Designing a nanobody against a Ligilactobacillus minor capsid protein

The starting design is a nanobody that rests mainly through its CDR2 and CDR3 loops on the minor capsid protein of Ligilactobacillus.

Target sequence: MMPLVSRKLCKQSISLLKESAKKDRFGKSVTTTTGTEIKNVLVQEQTIYSGTNDNRQVTANAVAFLFDKISSPMPQLDRHSVGKKIEYHGQQWTITNLVTNYYPTNPNKVFSYEIEVL

Starting nanobody: QVQLQESGGGLVQAGGSLRLSCTASGRTSGTKVMGWFRQAPGKDREFVAAIIVLVGASDNAGSVKGRFTISRDNAKNTVYLQMNSLKPEDTAVYYCAAVRFYSMFEPGDYQYWGQGTQVTVSS

All structures and changes in binding here are computational predictions, not measured results. Residues are numbered sequentially along each chain, not by an antibody scheme.

CDR3 lies against the target's N-terminal segment, from Leu4 to Leu9, and the target's aromatic residues Phe65, Phe67 and Phe111. CDR2 covers strand residues around target Leu42 and Phe65. Binder Lys32 forms a salt bridge with target Glu114, as does binder Asp59 with target Lys8. Every swap is made in the binder, on the best sequence so far, called the working design.

1. Q: Leu54 makes a backbone hydrogen bond to target Gln46, and Phe105 lies against target Leu4, Val5 and Ser6. What does Leu54Asn/Phe105Asn do? A: The mutant ranks far worse and has no reliable pose. Losing the ring's nonpolar packing may be responsible, but the swaps cannot be judged separately.

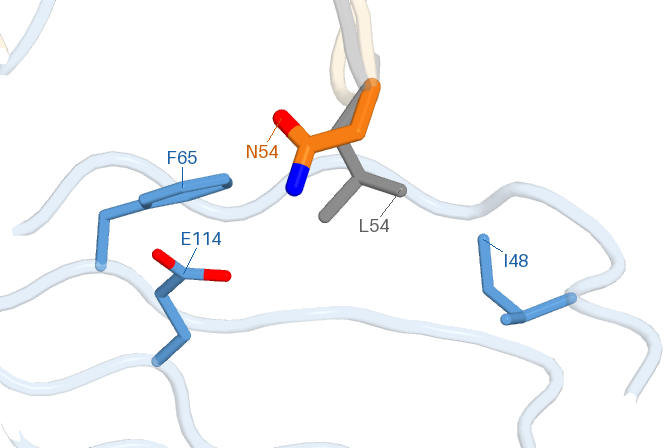
Leu54Asn overlaid on the earlier pose, with the old side chain gray, the new one orange, and target Ile48, Phe65 and Glu114 blue. These views use one predicted model apiece and draw its polar contacts as dashes; some don't hold up in repeat predictions, and the text doesn't count them.

2. Q: What if Leu54, with its backbone bond to target Gln46, changes alone, as Leu54Lys? A: The modelled interface improves, and this becomes the working design. Lys54 packs against target Phe65 and Glu116 and forms salt bridges with Glu114 and Glu116. Lysine probably suits this spot because its hydrocarbon stem can cross the ring while its positive tip reaches the acids.

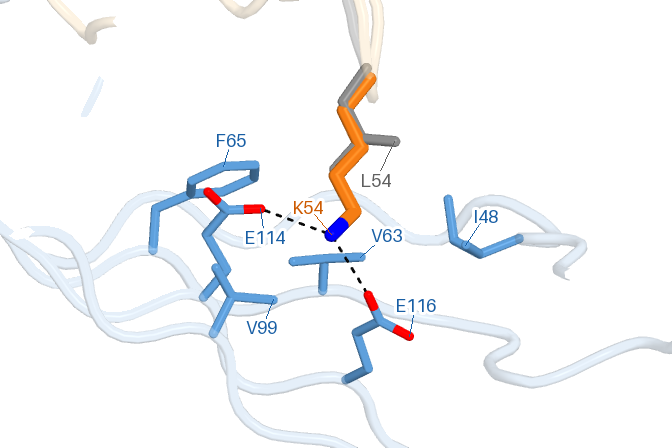
Leu54Lys beside target Phe65, Glu114 and Glu116.

3. Q: Val55 sits against target Gln44, Val63 and Phe65. How does Val55Pro fare? A: It is strongly disfavored by the calculation, which cannot place it confidently. Proline restricts the backbone and lacks an amide hydrogen, so it may distort CDR2.

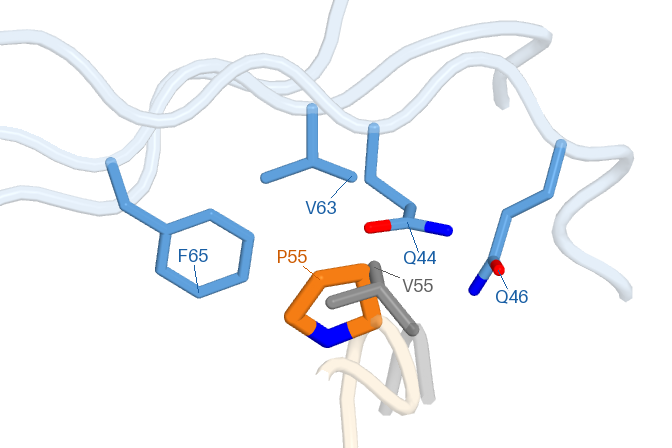
Val55Pro with target Gln44, Val63 and Phe65.

4. Q: Ile52 touches target Phe65. Does trimming it by a carbon, Ile52Val, matter? A: The mutant is predicted to bind more weakly. Val52 still meets that ring, while binder Met104 loses contact with target Val5. The local contacts do not explain the decline.

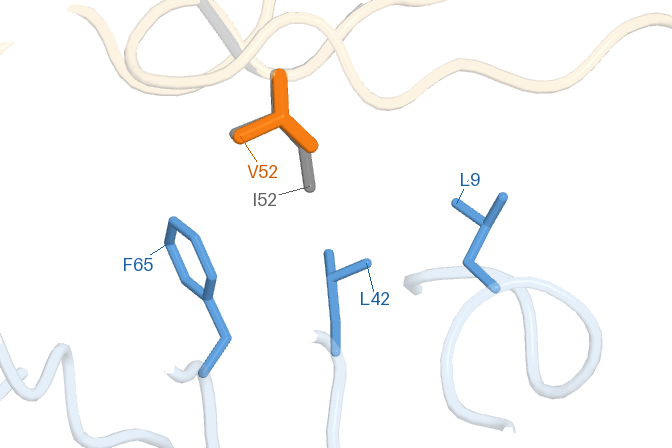
Ile52Val near target Leu9, Leu42 and Phe65.

5. Q: Lys54 pairs with target Glu114 and Glu116, and Phe101 contacts target Leu4, Pro104 and Phe111. What follows from Lys54Leu/Phe101Pro? A: It ranks far worse, with no dependable pose. Leucine gives up the salt bridges, but the starting design docked with leucine there, so proline in place of the CDR3 ring probably adds to the damage.

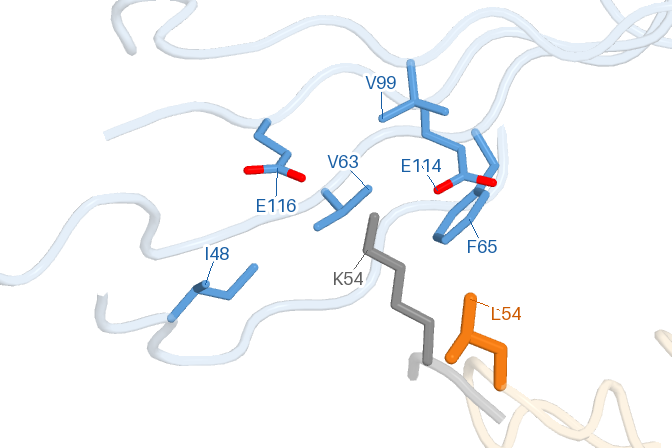
Lys54Leu with target Phe65, Glu114 and Glu116.

6. Q: Tyr102 nestles among target Phe65, Phe67, Asn101 and Phe111 and hydrogen-bonds to Glu114. What happens with Tyr102Gln? A: Predicted binding is much weaker, and the placement becomes uncertain. Glutamine can still form hydrogen bonds, which suggests that the ring is what this aromatic patch needs.

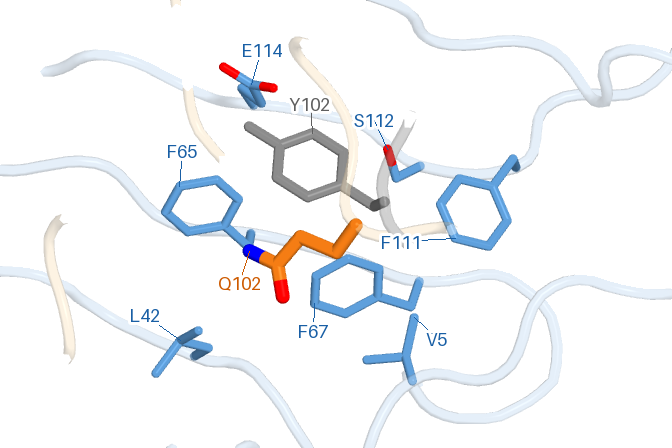
Tyr102Gln among target Phe65, Phe67, Phe111 and Glu114.

7. Q: Ile52 meets target Phe65, while Asp59 hydrogen-bonds to target Ser6 and pairs with Lys8. Where does Ile52Ser/Asp59Tyr rank? A: Far worse, and no convincing complex emerges. Serine offers less nonpolar surface and tyrosine cannot keep the salt bridge; either loss could be to blame.

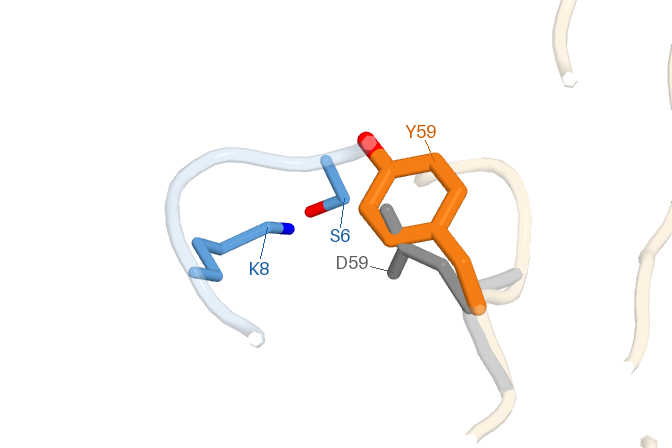
Asp59Tyr overlaid on the earlier pose, beside target Ser6 and Lys8.

8. Q: Lys54 bridges the target's glutamates. Met104 touches target Val5 and Leu9 and shares a backbone hydrogen bond with Leu4. What comes of Lys54Tyr/Met104Tyr? A: The calculation strongly disfavors it and leaves the pose unresolved. The positive charge is gone, and a rigid ring may fit poorly where flexible methionine lay, though neither effect is isolated.

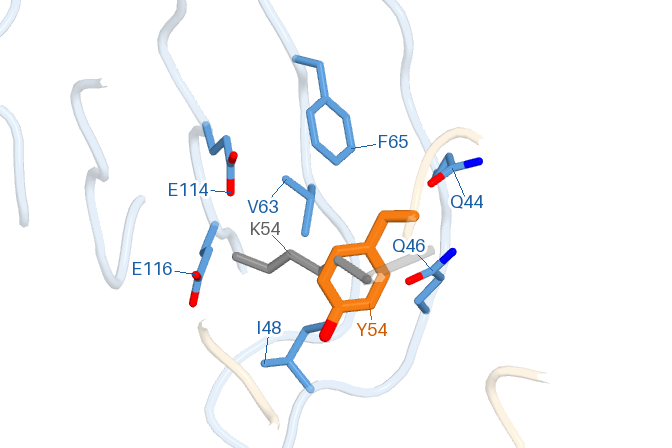
Lys54Tyr near target Phe65, Glu114 and Glu116.

9. Q: How does Val55Asp affect the position that contacts target Gln44, Val63 and Phe65? A: This mutant is predicted to bind far more weakly, with no trustworthy pose. Burying a carboxylate against nonpolar side chains is likely costly, especially near an acidic patch.

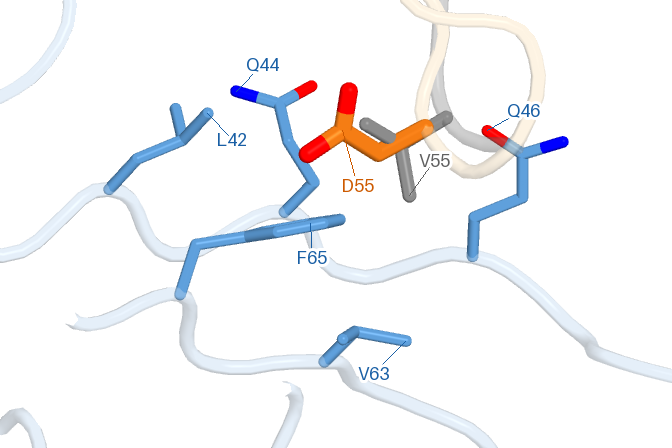
Val55Asp overlaid on the earlier pose, with target Gln44, Val63 and Phe65.

10. Q: Asp59 engages target Ser6 and Lys8, and Phe101 leans on target Leu4, Pro104 and Phe111. What about Asp59Asn/Phe101Leu? A: It ranks far worse and cannot be placed reliably. Both swaps look conservative, yet one removes a charge and the other a ring, and at least one of those features seems important.

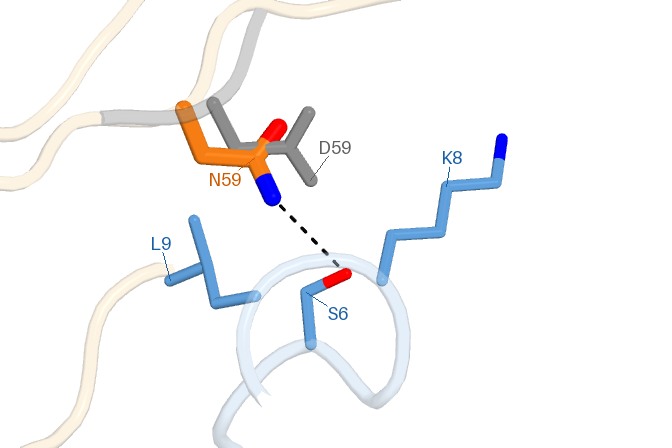
Asp59Asn beside target Ser6, Lys8 and Leu9.

11. Q: Lys54 reaches target Glu114 and Glu116, and its neighbor Val55 rests on target Gln44, Val63 and Phe65. How does Lys54His/Val55Ser compare? A: It is heavily disfavored by the calculation, and its contacts are uncertain. Histidine is shorter than lysine and mostly neutral, while serine is polar, so both could match this surface less well.

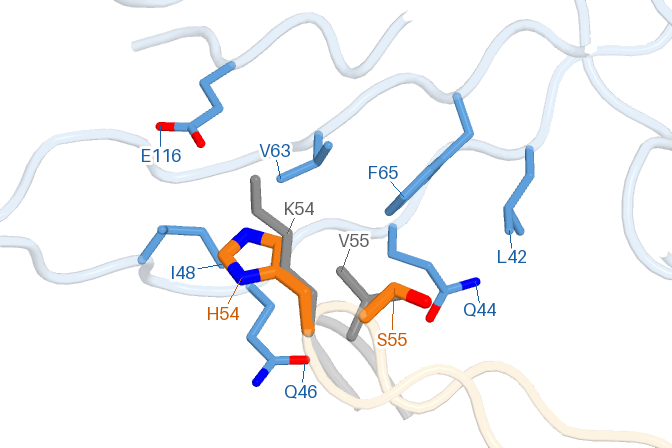
Lys54His/Val55Ser overlaid on the earlier pose, near target Gln44, Val63, Phe65 and Glu116.

12. Q: Ser58 only grazes target Leu9, while Tyr102 sits in the aromatic patch and hydrogen-bonds to target Glu114. What does Ser58Phe/Tyr102Phe do? A: The mutant ranks better and becomes the working design. Phe102 keeps the aromatic packing and gains a backbone hydrogen bond with target Leu4, giving up the bond to Glu114 and the contact with Asn101. Phe58 still hardly reaches target Leu9, and binder Lys54 slips off target Phe65. The hydroxyl appears dispensable, although neither swap can be given the credit alone.

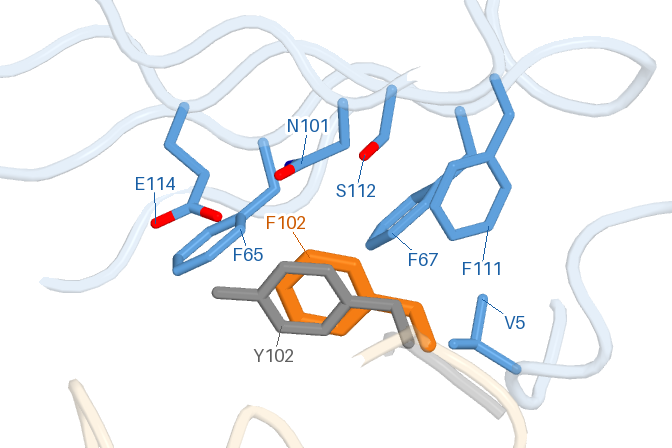
Tyr102Phe among target Phe65, Phe67, Phe111 and Glu114.

13. Q: Lys54 retains its salt bridges, and Phe102 lies against target Phe65, Phe67, Phe111 and Glu114. What is the effect of Lys54Tyr/Phe102Thr? A: Much weaker binding is predicted, without a credible pose. Both the charge at 54 and the ring at 102 are removed, and earlier mutants suggest that each matters.

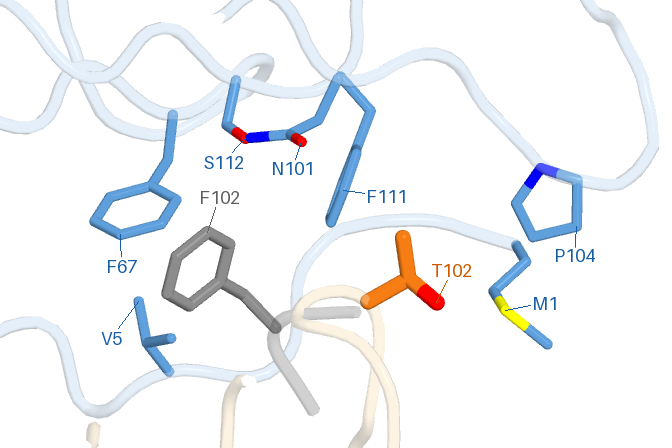
Phe102Thr overlaid on the earlier pose, with target Val5, Phe67 and Phe111.

14. Q: Ala57 now touches target Leu42 and Gln44. What happens with Ala57Gly? A: The modelled interface deteriorates. Gly57 merely brushes target Leu9 and Gln44, although binder Lys54 regains target Phe65 and binder Phe102 picks up target Val5. The methyl group probably supplies useful packing, and glycine may also loosen the loop.

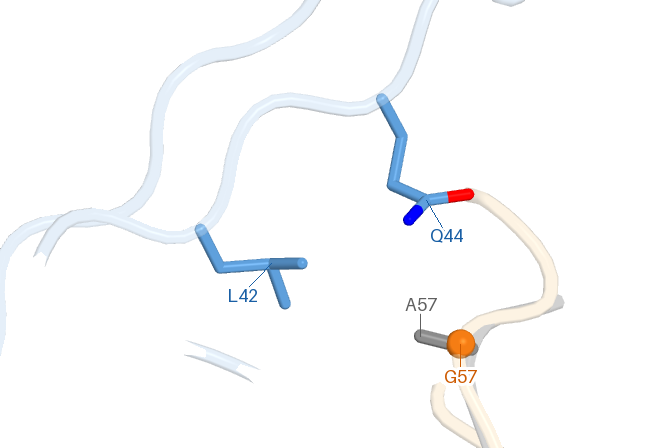
Ala57Gly beside target Leu42 and Gln44.

15. Q: Val55 contacts target Gln44, Val63 and Phe65, whereas Glu106 scarcely meets target Leu4. How does Val55Ala/Glu106Tyr fare? A: It is predicted to bind more tightly, and both swaps are kept. Ala55 sits against target Leu42 and Phe65, and Tyr106 covers target Met2 and Leu4. Binder Lys54 gains packing with target Val63 and Phe65, and binder Ser103 with target Leu4, while binder Ile52 leaves target Phe65. Alanine may let CDR2 resettle while tyrosine extends the nonpolar contact, but their shares are unknown.

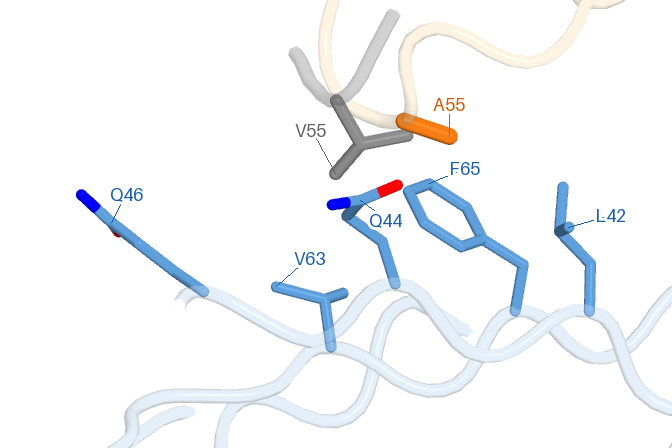
Val55Ala with target Leu42, Gln44, Val63 and Phe65.

The best design overall carries Leu54Lys/Val55Ala/Ser58Phe/Tyr102Phe/Glu106Tyr. It ranks far better than the start, and its interface is predicted with confidence.

Final nanobody: QVQLQESGGGLVQAGGSLRLSCTASGRTSGTKVMGWFRQAPGKDREFVAAIIVKAGAFDNAGSVKGRFTISRDNAKNTVYLQMNSLKPEDTAVYYCAAVRFFSMFYPGDYQYWGQGTQVTVSS

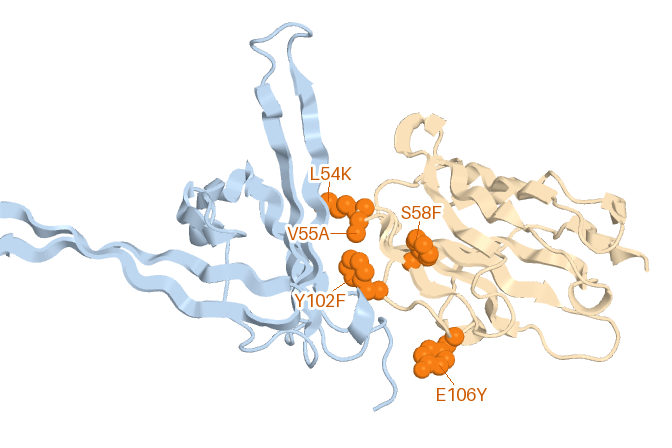
The final complex, with the target pale blue, the binder pale orange and the side chains that differ from the start as orange spheres.

For this target, the predictions favor nonpolar packing flanked by matched charges. In CDR3, they favor an aromatic ring at 102 against target Phe65, Phe67 and Phe111. Binder Phe101, Met104, Phe105 and Tyr106 cover the target's N-terminal segment, though each was changed only alongside another swap. Lysine at binder 54 is the clearest single gain, joining binder Lys32 at the target's acidic patch, while binder Asp59 complements target Lys8.

In the rest of CDR2, the calculations prefer isoleucine at 52, a small nonpolar side chain such as valine or alanine at 55, and alanine over glycine at 57. They argue against proline or aspartate at 55, against giving up the ring at 102, and against removing the charges at 54 and, less certainly, 59.